# Antibody Fv design against an EthD domain-containing protein

The target was an EthD domain-containing protein from a Spirochaetota bacterium.

Target sequence: MMKVYTLHKLKKGSTMEDYKKWSPEDQRVNHEHPLVKSFEVYEVIGADKNTLPEIPLGKDAPFDVIEITEVESWEDFVKLCKDDKLEEIEKTWTEKFLDEDSLVVIAVRKI

Starting Fv, numbered sequentially along each chain: VH: QVQLVESGAEVKKPGSSVKVSCKASGGSSKSYDYSWVRQAPGRGLEWMGRFKPLYGITNYAQNFPGRVTITADKSTSTVYMELRSLTSDDTAVYYCARMELGRGMDVWGQGTMVTVSS VL: AIRMTQSPSTLSASVGDRVTITCRASQTVGTKLAWYQQKPGKAPKLLIYDASTLQSGVPSRFSGSGSGTEFTLTISSLQPDDFATYYCQQYYASTPFTFGQGTRLEIK

All structures and binding outcomes here were computed, not measured.

## Round 1: heavy-chain S29K/Y55Q/L101I, light-chain Y92D

This variant was predicted to bind far worse than the starting design, which remained the current lead. No reliable bound structure emerged. Heavy-chain Y55 had rested against target F77, C81, W93 and V105, a hydrophobic patch that probably suits glutamine poorly. The changes also put at risk heavy-chain S29's hydrogen bond to target E100 and placed an acid near target D84.

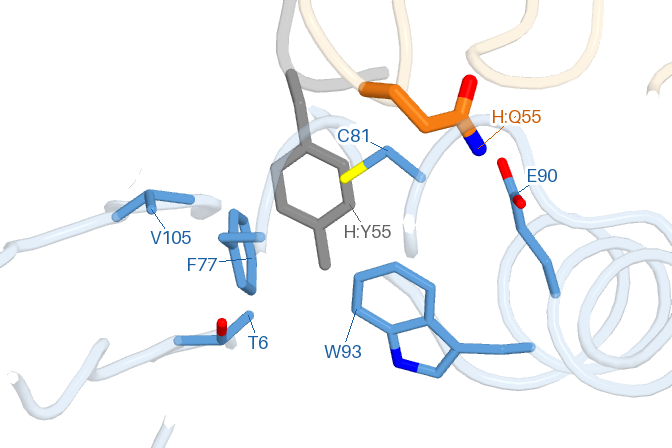
Heavy-chain Y55Q overlaid on the earlier pose near target F77, C81 and W93, with the old side chain gray, the new one orange and target residues blue. In every panel, a dashed line is a polar contact in that particular model; a bond that most other predictions lack is treated as absent in the text.

## Round 2: heavy-chain I57Y/E100W/L101N/G102R

Once these changes were made, the predicted interaction was severely undermined. The complex could not be modelled confidently. Heavy-chain I57 had lain against target V78, C81 and K82, while heavy-chain E100, L101 and G102 had faced target K91, E90 and E87, respectively. Several bulkier side chains may have crowded this surface.

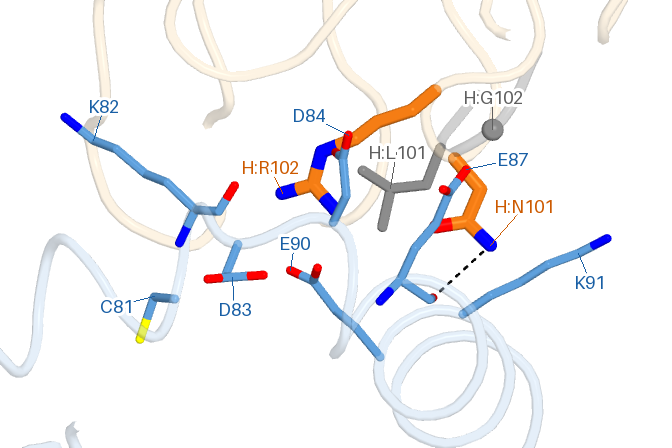
Heavy-chain G102R and L101N near target E87, E90 and K91.

## Round 3: heavy-chain Y55F/I57V, light-chain A93V

These changes made for a far better predicted binder, which became the current lead. Heavy-chain F55 stayed against target C81, W93 and V105, where shedding a hydroxyl plausibly suited the nonpolar surroundings. The smaller heavy-chain V57 kept target C81 and K82 but let go of V78. Light-chain V93 lost alanine's backbone hydrogen bond to target D84, which gained a salt bridge with heavy-chain R50. No single change could be credited.

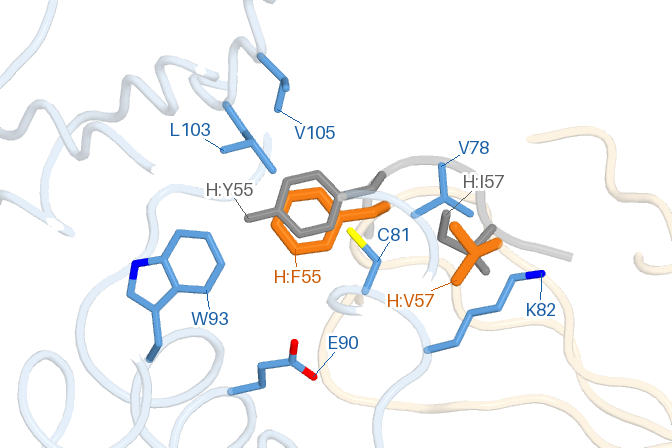
Heavy-chain Y55F and I57V beside target C81, K82, W93 and V105.

## Round 4: heavy-chain S31N/K52I/L101Q

Built into the current lead, these changes greatly loosened predicted binding and left no dependable pose. In CDR-H2, K52 had formed a salt bridge with target E87, which isoleucine cannot do. In CDR-H3, L101 had leaned on target E90 and K91, whose carbon stems may prefer a nonpolar partner. Heavy-chain S31 had only grazed the target.

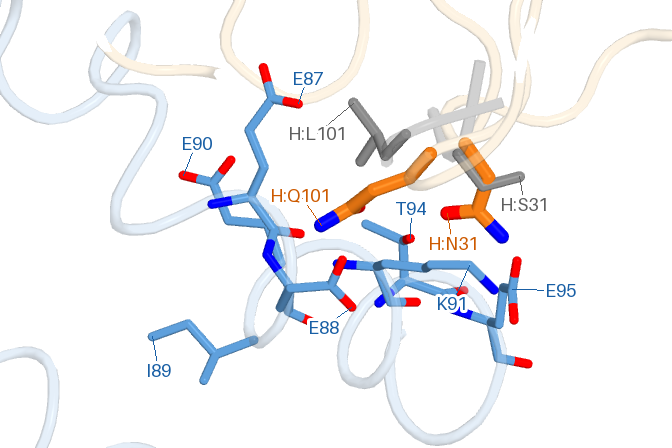
Heavy-chain L101Q and S31N overlaid on the earlier pose near target E90, K91 and T94.

## Round 5: heavy-chain K52V/L54I

This variant's predicted affinity came out far behind the current lead's. Its placement on the target was uncertain. Heavy-chain K52 again lost its charge, suggesting that the acidic surface around target E87 needed a cation. However, isoleucine's branching could also have disturbed heavy-chain L54's fit against target E90, W93 and T94.

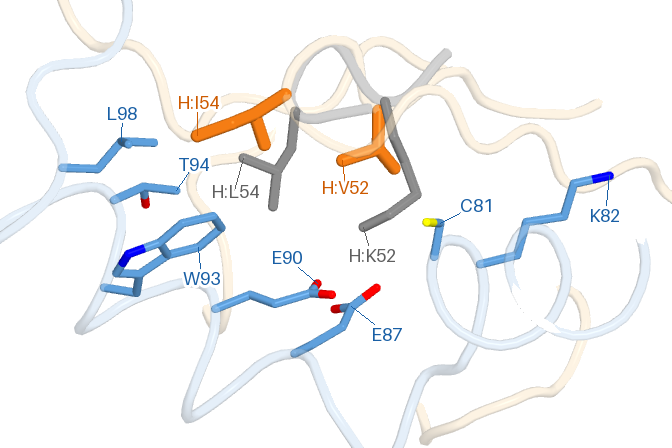
Heavy-chain L54I and K52V overlaid on the earlier pose near target E87, E90 and W93.

## Round 6: heavy-chain R50F/T58S/G102D

This variant was a far worse predicted binder than the current lead. The pose shifted, with heavy-chain F50 lying against target K82 in place of arginine's salt bridges to D84 and E87. Heavy-chain S58 lost a backbone hydrogen bond to target K82. Heavy-chain D102 paired with target K91 but sat close to E87, so the acidic patch probably faced both less attraction and more repulsion.

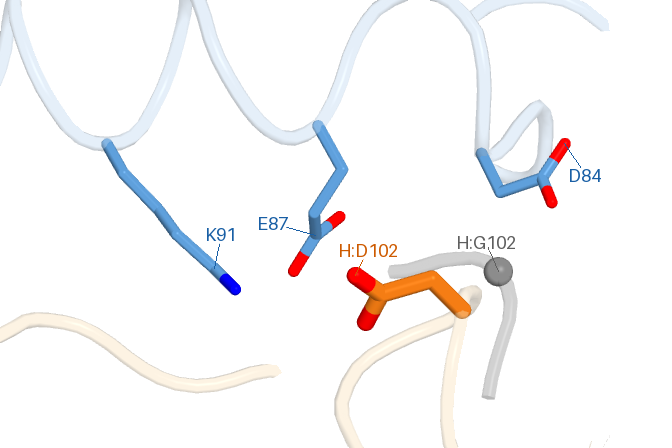
Heavy-chain G102D near target D84, E87 and K91, with the old binder overlaid on the new pose.

## Round 7: heavy-chain N59Y/E100Y

With these changes, the predicted interaction stayed about the same, and the current lead was kept. Heavy-chain Y59 still touched target K82 and added a hydrogen bond to its backbone. Heavy-chain Y100 made no lasting contact, giving up glutamate's salt bridge to target K91 along with its unfavorable closeness to E95. Gains and losses may have cancelled.

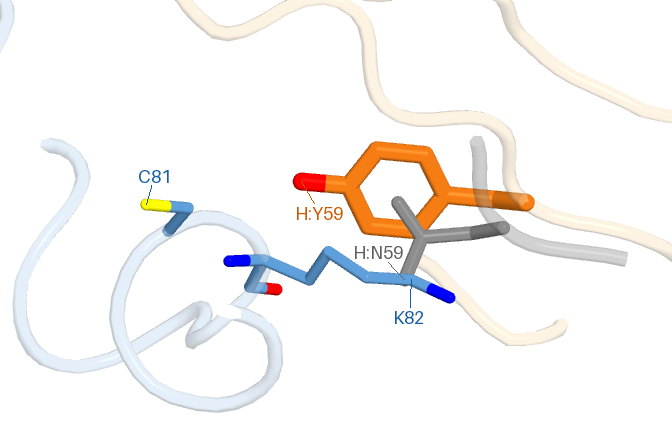
Heavy-chain N59Y beside target C81 and K82.

## Round 8: heavy-chain M99Q/E100K/L101I, light-chain Y92R

These changes made for a better predicted binder and were carried forward. Heavy-chain I101 extended leucine's contact with target E90 and K91 to E87 and T94. Heavy-chain K100 merely brushed target E95, ending both the like-charge pairing there and the salt bridge to K91. Heavy-chain Q99 stayed clear of the target, and light-chain R92 only skimmed target D84. Broader packing and reduced repulsion may have outweighed the losses, which included heavy-chain K52's bridge to target E87.

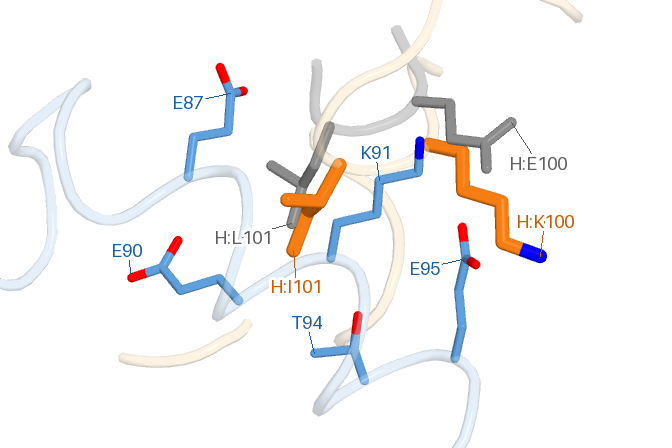
Heavy-chain L101I and E100K near target E90, K91, T94 and E95.

## Round 9: heavy-chain I101Y, light-chain S94Q

Introduced into the current lead, these changes sharply loosened predicted binding. No trustworthy complex was obtained. Tyrosine may have been too large for heavy-chain I101's place among target E87, E90, K91 and T94. Glutamine may also have been too long to reproduce light-chain S94's side-chain hydrogen bond to target D84.

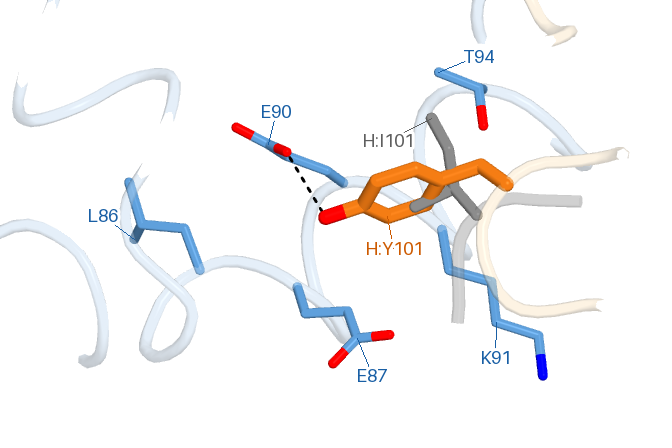
Heavy-chain I101Y beside target E87, E90, K91 and T94.

## Round 10: heavy-chain S31F/L54W

The predicted affinity of this variant fell far behind the current lead's. Its pose was unresolved. Heavy-chain S31 had touched target T94, and heavy-chain L54 had nestled against target E90, W93 and T94. Large rings at these neighboring sites plausibly prevented a close approach.

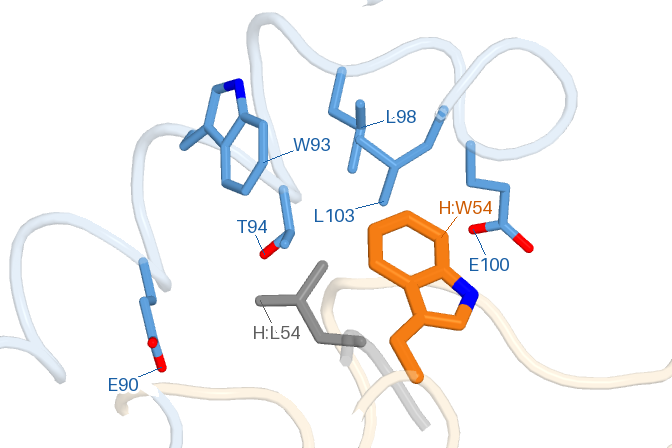
Heavy-chain L54W overlaid on the earlier pose near target E90, W93 and T94.

## Round 11: heavy-chain R103G, light-chain T95S

This variant was a better predicted binder and became the current lead. Heavy-chain R103 had bridged to target E95 while pressing against the like-charged K91, and glycine did neither. Light-chain position 95 made no stable target contact before or after. Elsewhere, heavy-chain S31 gained a hydrogen bond to target E100, K52 regained target E87, and L54 moved from target E90 and T94 toward L98. Removing the arginine may have let the loops settle more favorably.

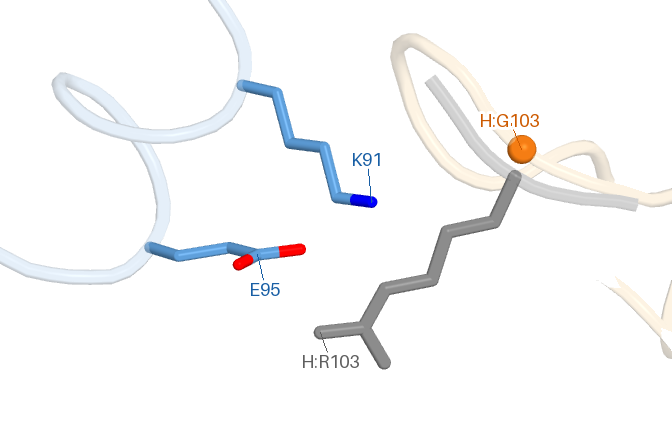
Heavy-chain R103G near target K91 and E95.

## Round 12: heavy-chain D33G/L54Y/V57F, light-chain F97Y

After these changes, the predicted interaction was much weaker. Heavy-chain Y54 abandoned leucine's hydrophobic partners, target W93, L98 and L103, for T94 and E100. Heavy-chain K30 and S31 lost hydrogen bonds to target E100, perhaps displaced by the ring. Heavy-chain F57 reached target V78, and G33 removed an acid near target E87, but neither evidently compensated. Light-chain Y97 remained peripheral.

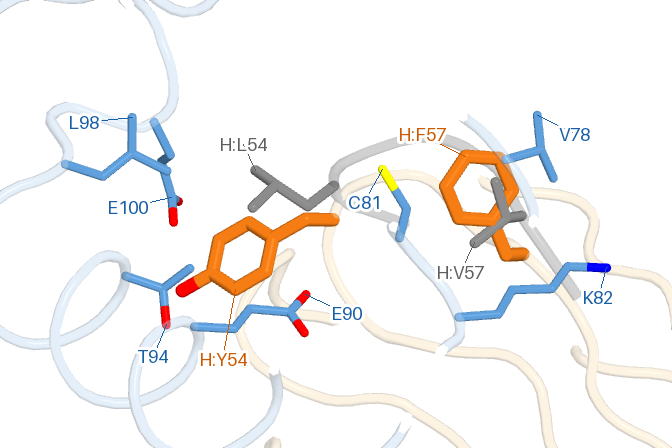
Heavy-chain L54Y and V57F near target V78, C81, T94 and E100.

## Round 13: heavy-chain V57I/I101L, light-chain R92Y

These reversions to starting residues made for a far worse predicted binder. Heavy-chain I57 regained target V78, heavy-chain L101 touched the same residues as isoleucine, and light-chain Y92 hardly met target D84. Heavy-chain S31 lost a hydrogen bond to target E100, and K52 stopped resting on target K82. These modest differences did not explain so large a drop.

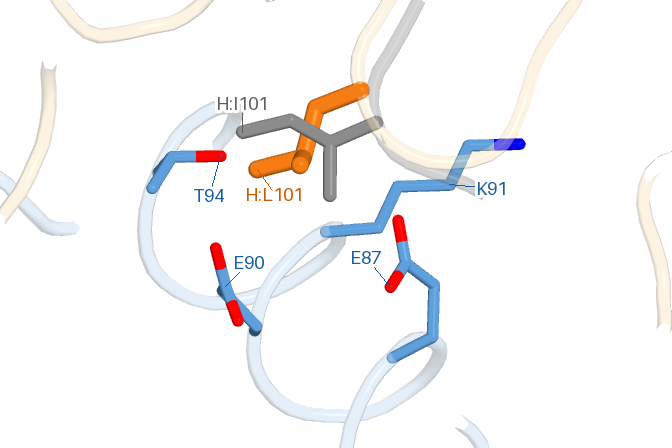
Heavy-chain I101L beside target E90, K91 and T94.

## Round 14: heavy-chain T58A/G103K

Added to the current lead, these changes loosened predicted binding. Heavy-chain A58 retained the backbone hydrogen bond to target K82. Heavy-chain K103 lay against target K91 and bridged to E95, much as arginine had, while heavy-chain K52 lost its bridge to target E87. Together with round 11, this suggested that a long cation at heavy-chain position 103 cost more than it gained.

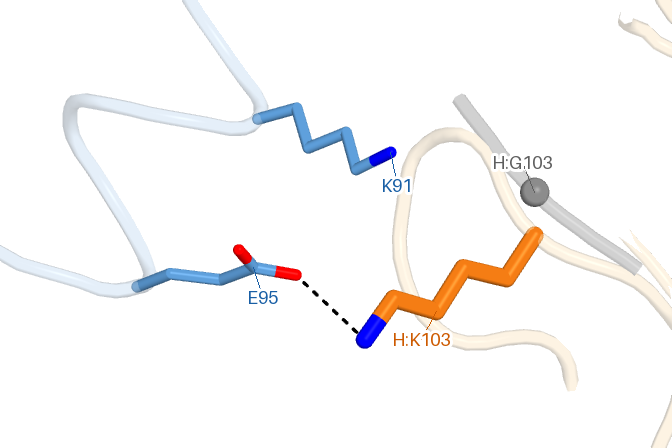
Heavy-chain G103K near target K91 and E95.

## Round 15: heavy-chain S29G/K52R/N59D, light-chain S94M

In predicted affinity, this variant trailed the current lead by a wide margin. Heavy-chain R52 kept the salt bridges to target E87 and E90, and heavy-chain D59 added one to target K82. However, heavy-chain G29 lost serine's hydrogen bond to target E100, and light-chain M94 replaced hydrogen bonding to target D84 with simple contact. The serines may have mattered more than added charge pairs.

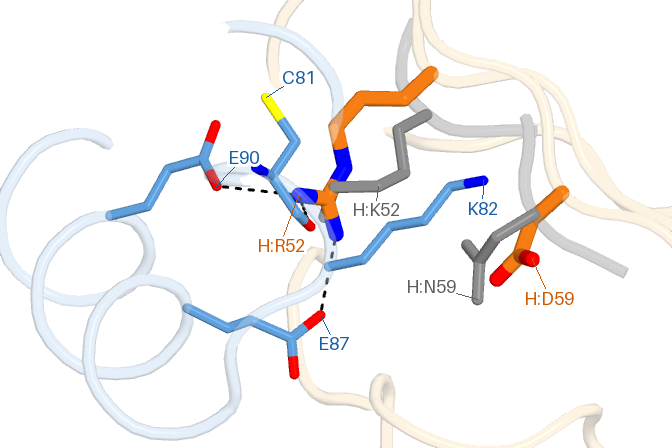
Heavy-chain K52R and N59D near target K82, E87 and E90.

## Round 16: heavy-chain R50Q, light-chain F97Y

This variant was a worse predicted binder than the current lead. Heavy-chain Q50 no longer engaged the target, and target E87 lost its salt bridges to both heavy-chain R50 and K52. Light-chain Y97 only brushed target D84 and E87. As in round 6, the result suggested that this acidic patch favored the arginine.

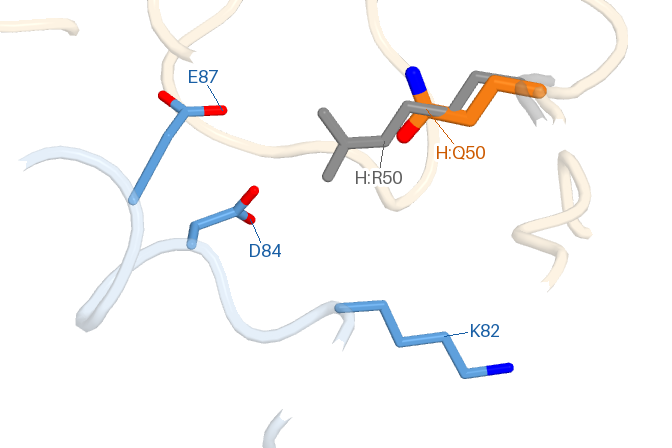
Heavy-chain R50Q near target K82, D84 and E87.

## Round 17: heavy-chain S31R, light-chain S94G/F97Y

Once these changes were made, the predicted interaction was badly undermined. Heavy-chain R31 gave up serine's hydrogen bonds to target E100, lying instead against target T94 and E95 and near the like-charged K11. Light-chain G94 held target D84 only through its backbone, and light-chain Y97 stayed marginal. The missing serine hydroxyls and new repulsion were plausible causes.

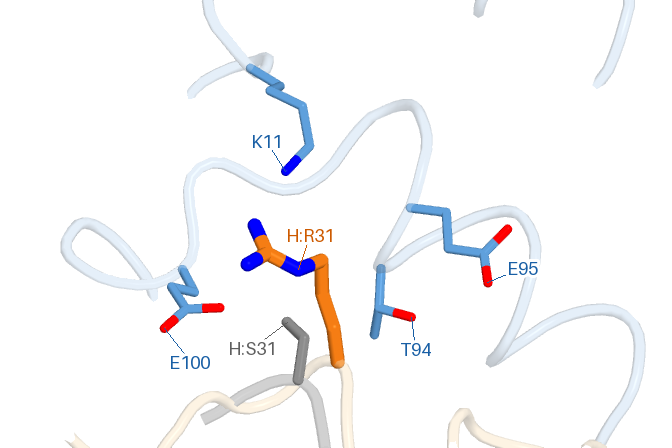
Heavy-chain S31R near target K11, T94, E95 and E100.

## Final design

The best design came from round 11 and carried heavy-chain Y55F/I57V/M99Q/E100K/L101I/R103G and light-chain Y92R/A93V/T95S. It was predicted to bind far better than the starting design, with a confidently modelled interface.

Final sequence: VH: QVQLVESGAEVKKPGSSVKVSCKASGGSSKSYDYSWVRQAPGRGLEWMGRFKPLFGVTNYAQNFPGRVTITADKSTSTVYMELRSLTSDDTAVYYCARQKIGGGMDVWGQGTMVTVSS VL: AIRMTQSPSTLSASVGDRVTITCRASQTVGTKLAWYQQKPGKAPKLLIYDASTLQSGVPSRFSGSGSGTEFTLTISSLQPDDFATYYCQQYRVSSPFTFGQGTRLEIK

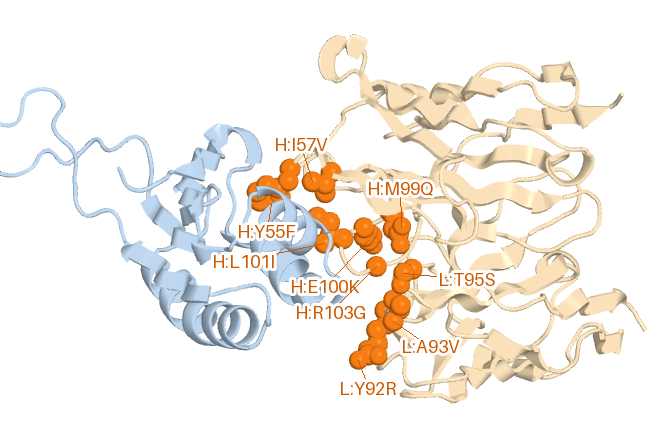
The final complex, with the target pale blue, the binder pale orange and side chains differing from the start as orange spheres.

## What the target wants from a binder

The predictions favored a close-fitting nonpolar core, though changes were always tested in groups, so individual preferences remain inferences. Heavy-chain F55 covered target F77, C81, W93, L103 and V105, with heavy-chain L54 against target W93, L98 and L103. Compact branched residues suited heavy-chain position 57, beside target C81 and K82, and position 101, beside target E90, K91 and T94.

Around that core, the predictions favored cations at heavy-chain R50 and K52 for target E87 and, in the lysine's case, E90. They also favored small hydrogen-bonding residues: heavy-chain S29 and S31 for target E100, and light-chain S94 for target D84. Glycine suited heavy-chain position 102, whose backbone bonded to target E87, and position 103.

The predictions argued against aromatic bulk at heavy-chain positions 31, 54, 57 and 101, neutral residues at 50 and 52, and a long cation at 103. An added salt bridge was no guarantee of improvement, particularly with a like charge nearby.